# Reading a nanobody interface with an actinomycete carrier domain

The starting design is a 126-residue nanobody aimed at a carrier domain-containing protein from Actinomycetes.

Target sequence: MTTPDPELVAVLRRHLPELAEDTPIAEDTPLAELGLDSMRAVDLLFDIEDTFGVVLPDEALRADTFTSPAGLRAALDRARSGVSG

Starting nanobody: QVQLVESGGGLVQAGDSLRLSCAASGRTRLIYAVAWFRQAPGKEREFVAAIRWSDGTTYYADSVRGRFTISKDNAKNTVNLRMNSLKSEDTAIYYCAAIPIYVGDRIYDEGGYDYWGQGTQVTVSS

Backbone model:
Amino acid sequence: MTTPDPELVAVLRRHLPELAEDTPIAEDTPLAELGLDSMRAVDLLFDIEDTFGVVLPDEALRADTFTSPAGLRAALDRARSGVSG
Amino acid sequence: QVQLVESGGGLVQAGDSLRLSCAASGRTRLIYAVAWFRQAPGKEREFVAAIRWSDGTTYYADSVRGRFTISKDNAKNTVNLRMNSLKSEDTAIYYCAAIPIYVGDRIYDEGGYDYWGQGTQVTVSS
């Protein structure tokens, strides 16, 4: 079972205040079940972009990117690996 | 951060058609889905129709399916609701609303929408 990137997990926990600090976050866990809603997701987006120094493309914002840590990691990995059209 | 402005409401007769528009401005990259809700006097606000911005997938309440058509114009950042075969029970204030980022399945639930317009009145006389 693959755990998410620790840096990404730290960002996620900042936006999931009802989640206990020692509860693990699995890659495929639906973030809505952990308390993420659409407004928290907007804040999370800005935090990810600021923390990792990236800008997620519009298609990532309009997909299911924010439904799980795996979706976020995939979008982040694409943005961090460089600018490709 | 997203502003929504409805237009196109008015007084029409039963059987008529009407077209509502919802203009989005501000940080429009934060639009996952746009919906129309309506509220008749003394009733709860109810879902009418929605469109997902990325692929144009449409959603309709059973009460309007086949009569109403939702569409979008990406170039103008507008969403339109064409209402055909209007009935007196369609009389309501119609609200445009948006989900900025999708988390879970909240398309039909007004609580999933974070940005709201001020509404436009539609009155259908018999």

Numbering runs sequentially along each chain, without an antibody scheme. All structures and effects come from computation, not from experiment.

The nanobody's CDR3 loop covers a largely hydrophobic patch. Its I101 nestles among target A41, V42, L45 and F66, flanked by P100 against target S38 and V42 and by Y102 against target T67. V103 lies along target A32, L36 and D37, while D114 hydrogen-bonds to target S38 and touches M39. In CDR1, R29 forms a salt bridge with target D58, bonds to the L56 backbone and rests against L61. Target R62 meets the backbone of nanobody I31, along with W53 and S54 of CDR2.

Each round makes substitutions in the nanobody and compares the variant with the parent sequence, the best design up to that point.

## Round 1: G104D

What is the expected binding outcome of G104D in CDR3?

Result: Likely improved over the parent sequence, so D104 is carried forward. Glycine has no lasting hold on the target, whereas aspartate reaches target A32. The added contact may help, as may a less flexible loop.

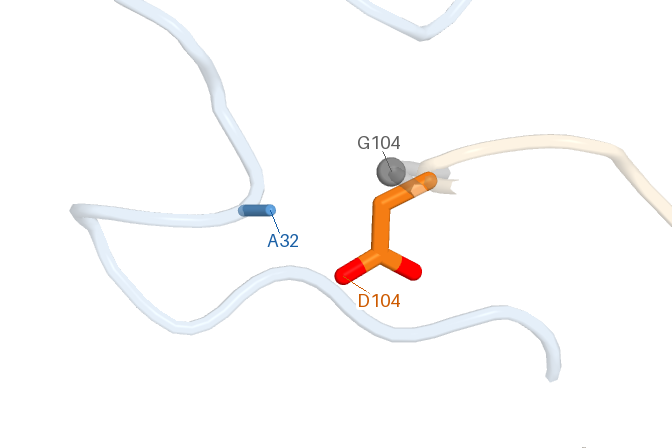
G104D beside target A32, with the old side chain gray, the new one orange and target residues blue. In every panel, a dashed line is a polar contact in that particular model; the discussion ignores those that don't recur across predictions.

## Round 2: Y32F, I99P, P100F

Is this variant, altered in CDR1 and CDR3, predicted to be the better binder?

Result: No, predicted far worse, and it cannot be placed reliably on the target. In the parent sequence, Y32 leans on target R62, I99 grazes S38, and P100 fits against S38 and V42. Moving a proline and adding a bulky ring could distort CDR3, but the individual effects are unknown.

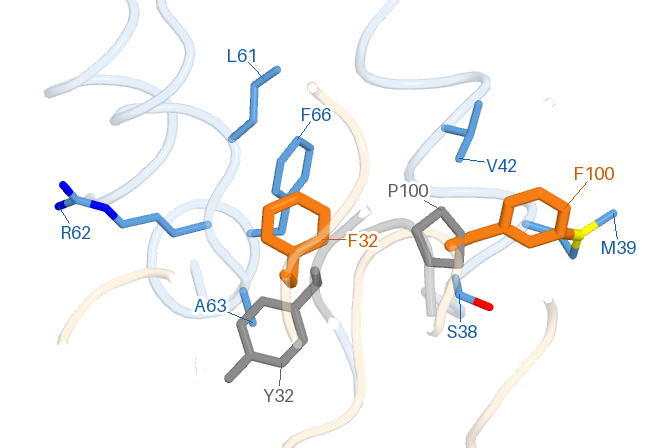
P100F and Y32F near target S38, V42 and R62.

## Round 3: I99L, P100A, D109R

Should this CDR3 combination be avoided?

Result: Yes, predicted binding drops sharply, and no dependable binding mode emerges. Two substitutions alter the stretch beside target S38, and the third reverses a charge that has no regular target partner. Any of them could be responsible.

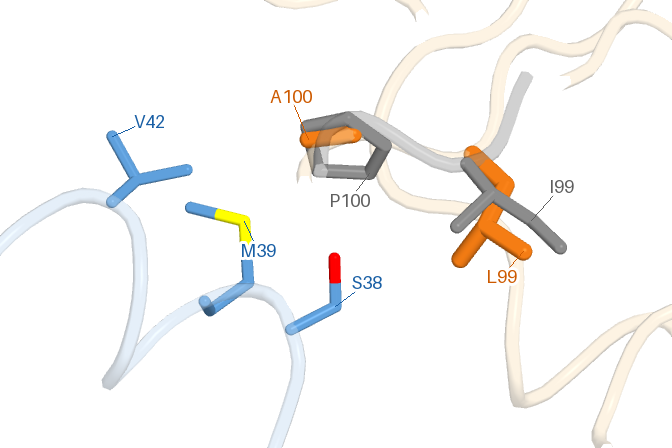
P100A and I99L near target S38, M39 and V42.

## Round 4: P100L

Is the P100L variant expected to bind worse than the parent sequence?

Result: Yes, far worse in the prediction. Leucine keeps proline's contact with target V42 but loses that with S38, although the neighboring I101 backbone gains a hydrogen bond to S38. The site may be too tight for a larger side chain.

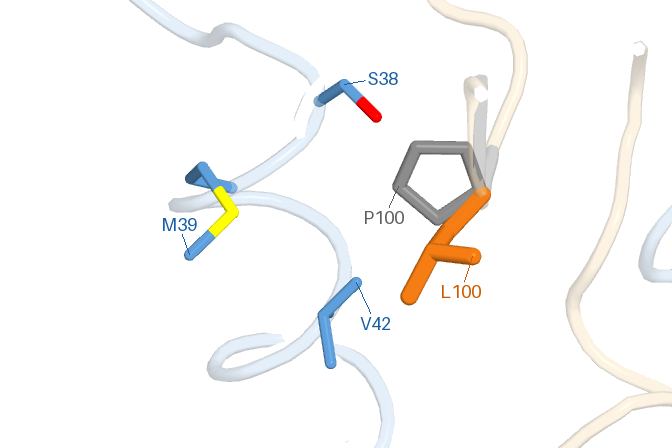
P100L with target S38, M39 and V42.

## Round 5: R27Y

How should the CDR1 variant R27Y rank in predicted binding?

Result: Above the parent sequence, so Y27 is kept. Both residues lie against target F46. An uncharged aromatic ring plausibly suits that phenylalanine better than a flexible, charged arginine.

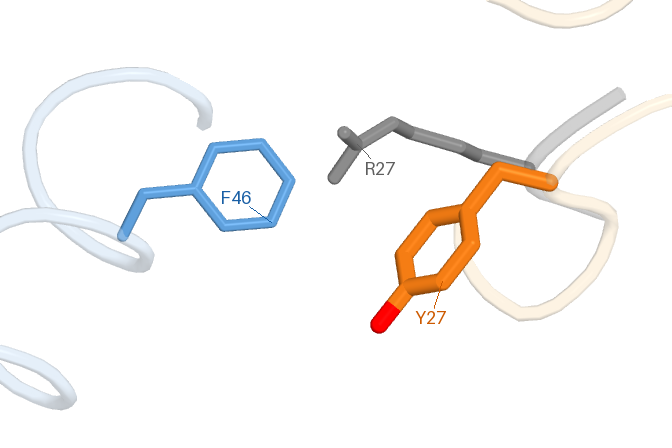
R27Y next to target F46.

## Round 6: T57I

What binding outcome is expected for T57I in CDR2?

Result: Likely comparable to the parent sequence, which stays in place. Neither threonine nor isoleucine engages the target consistently, so the extra hydrophobic surface seems to go unused.

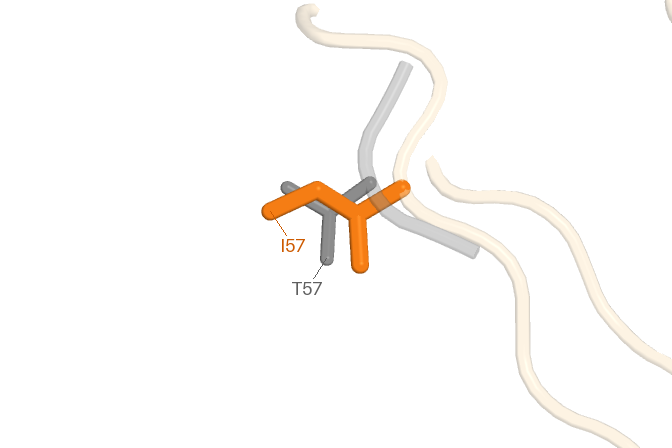
T57I, with no target residue near enough to draw.

## Round 7: I101L

Is the CDR3 variant I101L predicted to bind better?

Result: No, predicted far worse. Leucine still meets target A41, V42, L45 and F66 and even adds L61, so the contacts do not explain the loss. Isoleucine's branch close to the backbone may give a better fit or loop shape.

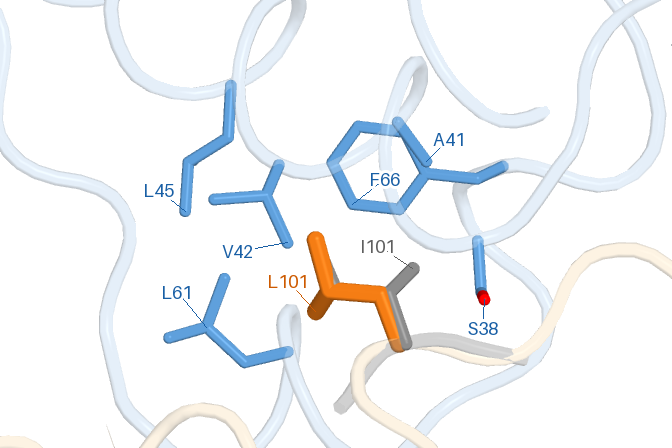
I101L among target A41, V42, L45, L61 and F66.

## Round 8: T28W, I99S, I101M

Should this set of CDR1 and CDR3 substitutions be avoided?

Result: Yes, expected binding falls steeply, and the variant's position is uncertain. In the parent sequence, T28 makes a backbone hydrogen bond to target R62, I99 skims S38, and I101 fills the hydrophobic patch. Flexible methionine may fill it poorly, but the other changes could matter as much.

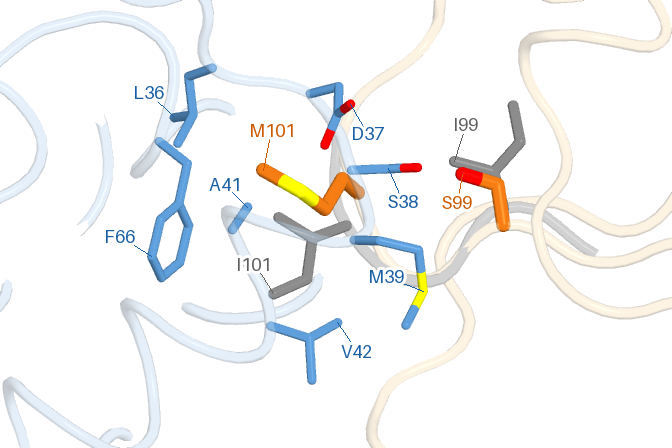
I101M and I99S laid onto the earlier design's pose, near target S38, A41, V42 and F66.

## Round 9: P100A, D104E, I107G

Is this CDR3 variant predicted to bind worse than the parent sequence?

Result: Yes, much worse. Here A100 gives up proline's contacts with target S38 and V42, E104 still touches A32, and position 107 stays off the target. Nanobody Y115 loses target M39, and a new salt bridge from R29 to target E49 does not rescue the variant. Removing a proline while adding a glycine may loosen the loop.

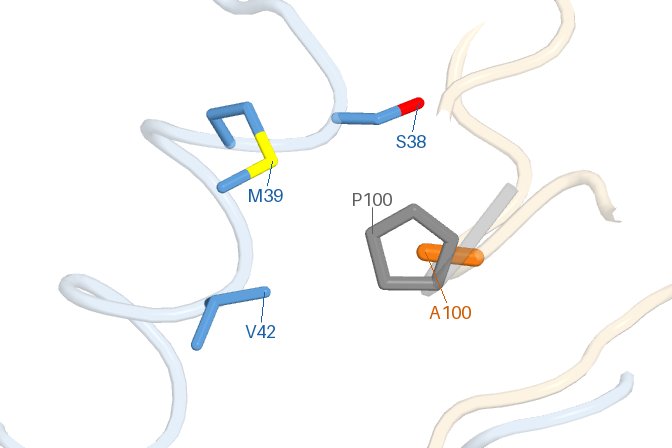
P100A near target S38, M39 and V42.

## Round 10: Y32W, G56D, P100A

Where should this variant, with a substitution in each CDR, rank in predicted binding?

Result: Above the parent sequence, and all three substitutions are carried forward. W32 rests against target R62, which tyrosine only brushes in this parent, and a broad ring suits arginine's flat, charged end. Position 56 stays out of contact. A100 gives up proline's side-chain contacts, but its backbone and that of I101 now hydrogen-bond to target S38. Nanobody D114 also settles against S38 and bonds to the M39 backbone.

Unlike proline, alanine has a backbone NH to donate. Still, P100A also appears in rounds 3 and 9, so no single substitution earns the credit.

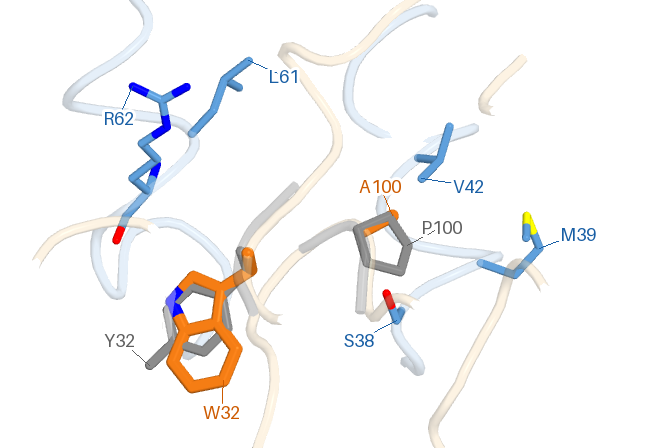
P100A and Y32W with target S38, M39, V42 and R62.

## Round 11: Y27H, T28V, I101F

What is the expected binding outcome of these CDR1 and CDR3 substitutions?

Result: Likely severely impaired, with no trustworthy placement on the target. The variant replaces Y27 against target F46, T28 at the fringe of R62, and I101 in the hydrophobic patch. Phenylalanine could crowd that patch, though it is not tested alone.

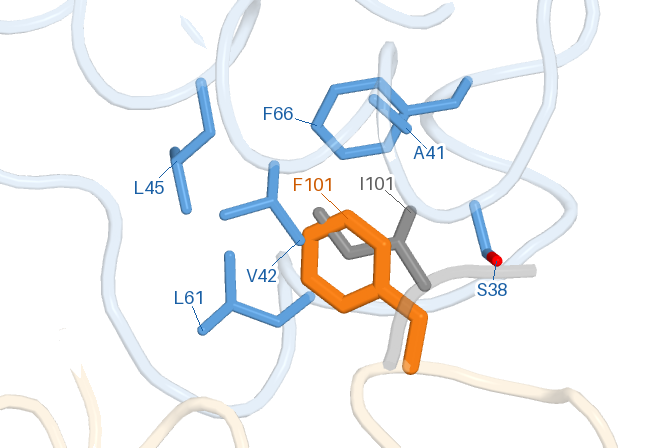
I101F among target A41, V42, L45 and F66.

## Round 12: D114Y

Is the CDR3 variant D114Y predicted to be the better binder?

Result: No, predicted far worse. Tyrosine touches target M39 but loses aspartate's hydrogen bonds to S38 and the M39 backbone. Nanobody L30 also leaves target F46, and Y115 leaves M39. A bulky ring seems a poor substitute for a compact hydrogen-bond acceptor.

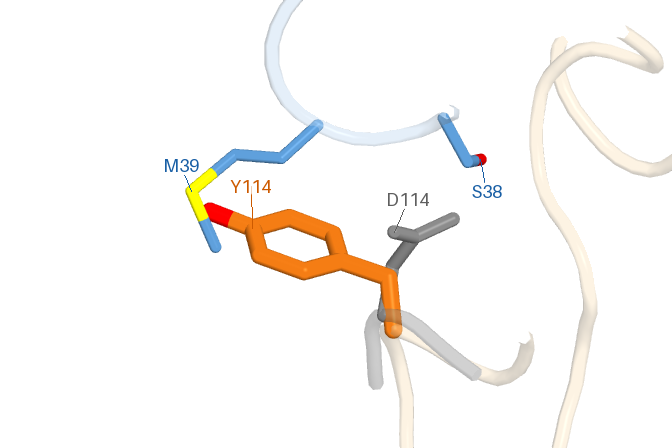
D114Y beside target S38 and M39.

## Round 13: D114E

Should D114E be avoided?

Result: Yes, predicted binding drops heavily. Glutamate preserves the charge and the bonds to target S38 and M39, yet nanobody L30 and Y115 again lose target F46 and M39. The longer side chain may keep its bonds only by shifting the nanobody, suggesting that length matters here.

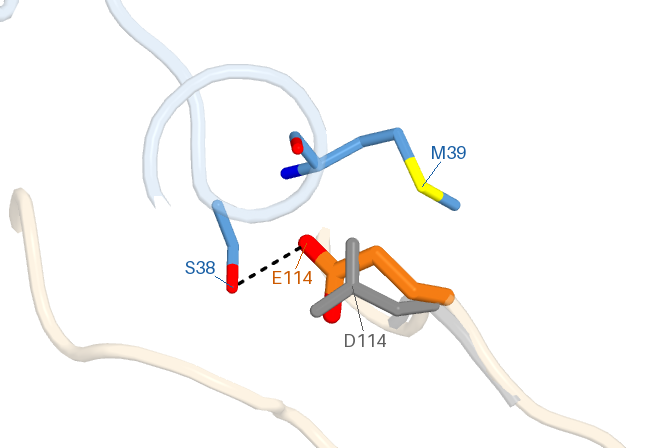
D114E beside target S38 and M39.

## Round 14: I101V

Is I101V expected to bind worse than the parent sequence?

Result: Yes, predicted worse, though less drastically than I101L against its own parent. Valine keeps the backbone bond to target S38 and the contacts with A41, V42 and F66, but no longer reaches L45. The site appears to favor both isoleucine's branching and its length.

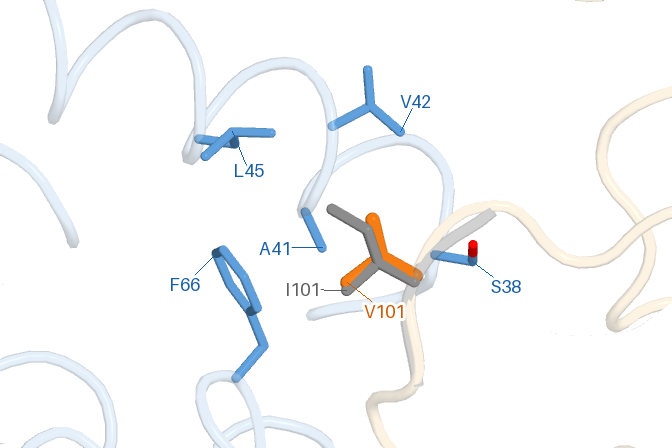
I101V with target S38, A41, V42, L45 and F66.

## Round 15: Y27L, I99P, I101T

How should this CDR1 and CDR3 variant rank in predicted binding?

Result: Far below the parent sequence, and its docking is unresolved. It removes the ring facing target F46, puts proline beside S38, and makes the residue facing the hydrophobic patch more polar. Each is a plausible cost.

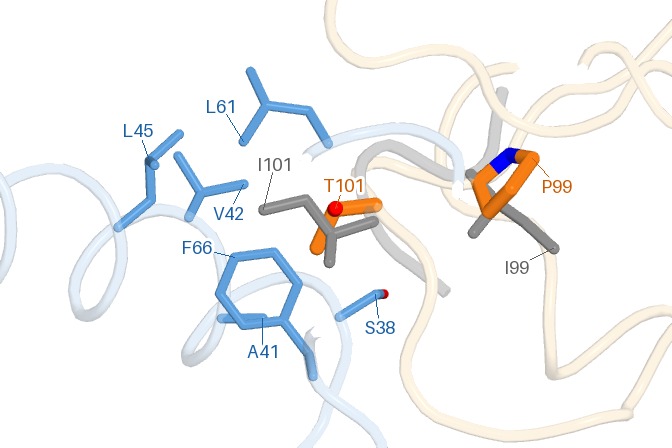
I101T and I99P near target S38, V42, L45 and F66.

## Round 16: I31V, Y102S, Y115A

What binding outcome is expected when these CDR1 and CDR3 side chains shrink?

Result: Likely greatly impaired. V31 loses a faint contact with target R62. S102 gives up tyrosine's hold on target D64 and T67 and merely grazes F66. A115 no longer reaches target M39, and D114 loses its bond to that residue's backbone. Lost aromatic surface is a likely contributor.

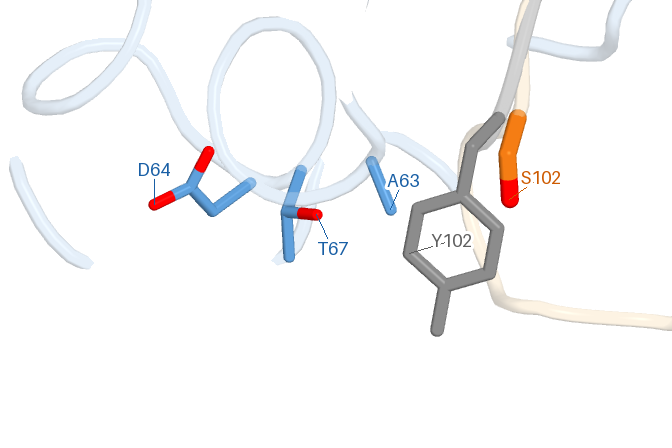
Y102S near target A63, D64 and T67.

## Round 17: Y27R, W32Y, I99L

Is this variant, which restores two starting CDR1 residues and alters CDR3, predicted to bind better?

Result: No, predicted far worse. R27 still meets target F46, Y32 meets R62, and L99 lightly touches S38. However, nanobody D114 loses its close fit against target S38 and its bond to the M39 backbone. Undoing the round 5 gain probably contributes, but the shares cannot be separated.

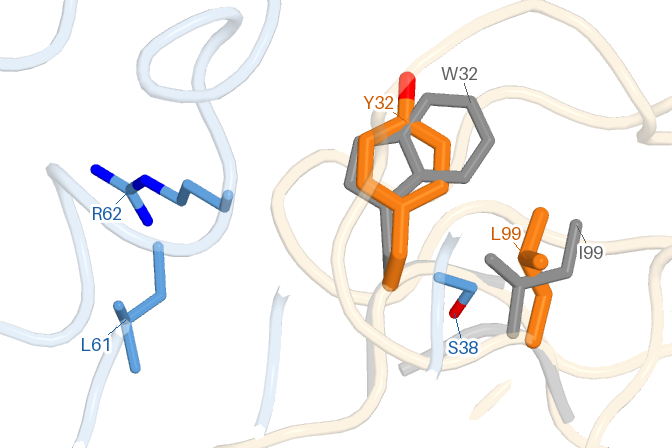
W32Y and I99L near target S38, L61 and R62.

## Round 18: I101L, V103R, G112Y

Should this trio in CDR3 be avoided?

Result: Yes, modelled binding drops sharply. L101 adds target L61 but loses the backbone bond to S38. R103 trades target A32 for S38 and F66, keeps L36 and D37, and bonds to the L36 backbone. Position 112 swaps a glancing touch on target S38 for one on A32, and nanobody L30 leaves target F46. Given round 7, I101L is a reasonable suspect.

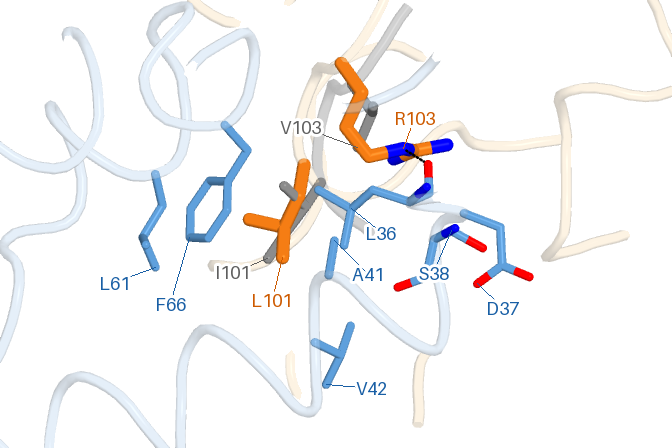
V103R and I101L among target L36, D37, S38, V42 and F66.

## Round 19: I31T

Is the CDR1 variant I31T expected to bind worse than the parent sequence?

Result: No, they are predicted to be comparable, and the parent stays. Threonine hydrogen-bonds to target R62, which isoleucine only skims. That gain may be offset as nanobody L30 loses target F46, Y115 loses M39, and D114 loses its bond to the M39 backbone.

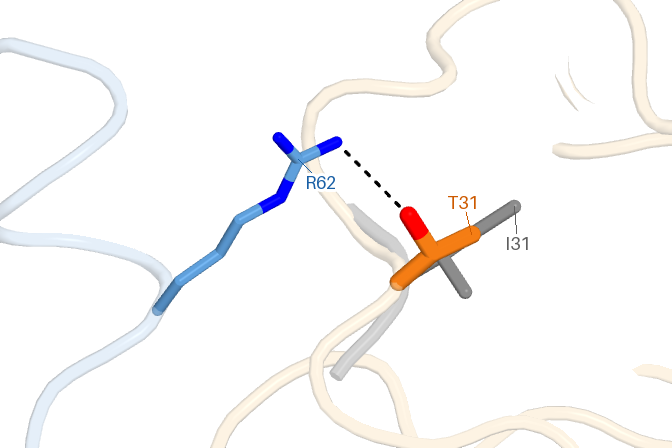
I31T beside target R62.

## The final design

The best design comes from round 10 and carries R27Y, Y32W, G56D, P100A and G104D. It is predicted to bind far better than the start, with a confidently modelled interface.

Final nanobody: QVQLVESGGGLVQAGDSLRLSCAASGYTRLIWAVAWFRQAPGKEREFVAAIRWSDDTTYYADSVRGRFTISKDNAKNTVNLRMNSLKSEDTAIYYCAAIAIYVDDRIYDEGGYDYWGQGTQVTVSS

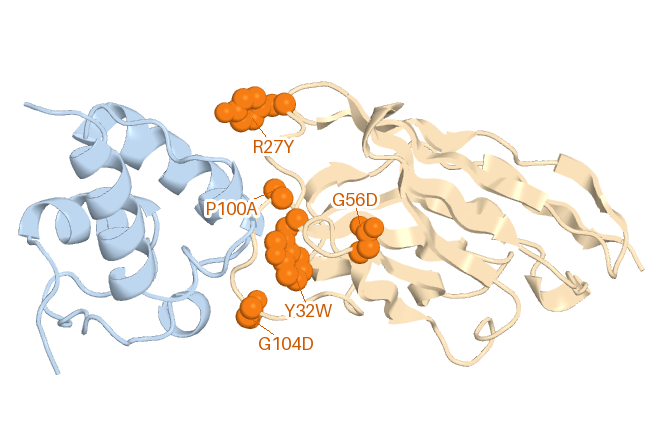
The final complex, with the target pale blue, the nanobody pale orange and side chains that differ from the start as orange spheres.

## What this target wants from a binder

The predictions favor isoleucine at nanobody position 101, against target A41, V42, L45 and F66. Around target S38 and M39, they favor a short aspartate at 114 and, in the final combination, a small alanine at 100 that bonds through its backbone.

At the edges, they favor tyrosine at 27 against target F46 and aspartate over glycine at 104 beside target A32. The best design also places W32 and W53 against target R62, Y102 against D64 and T67, and Y115 against M39. R29 pairs with target D58, while L30 and V103 add hydrophobic contact. None of these six is tested alone.

The predictions argue against replacing I101 or D114, even with close relatives, and against bulk at position 100. I99 also warrants caution, since every variant that changes it fares far worse, although always alongside other substitutions.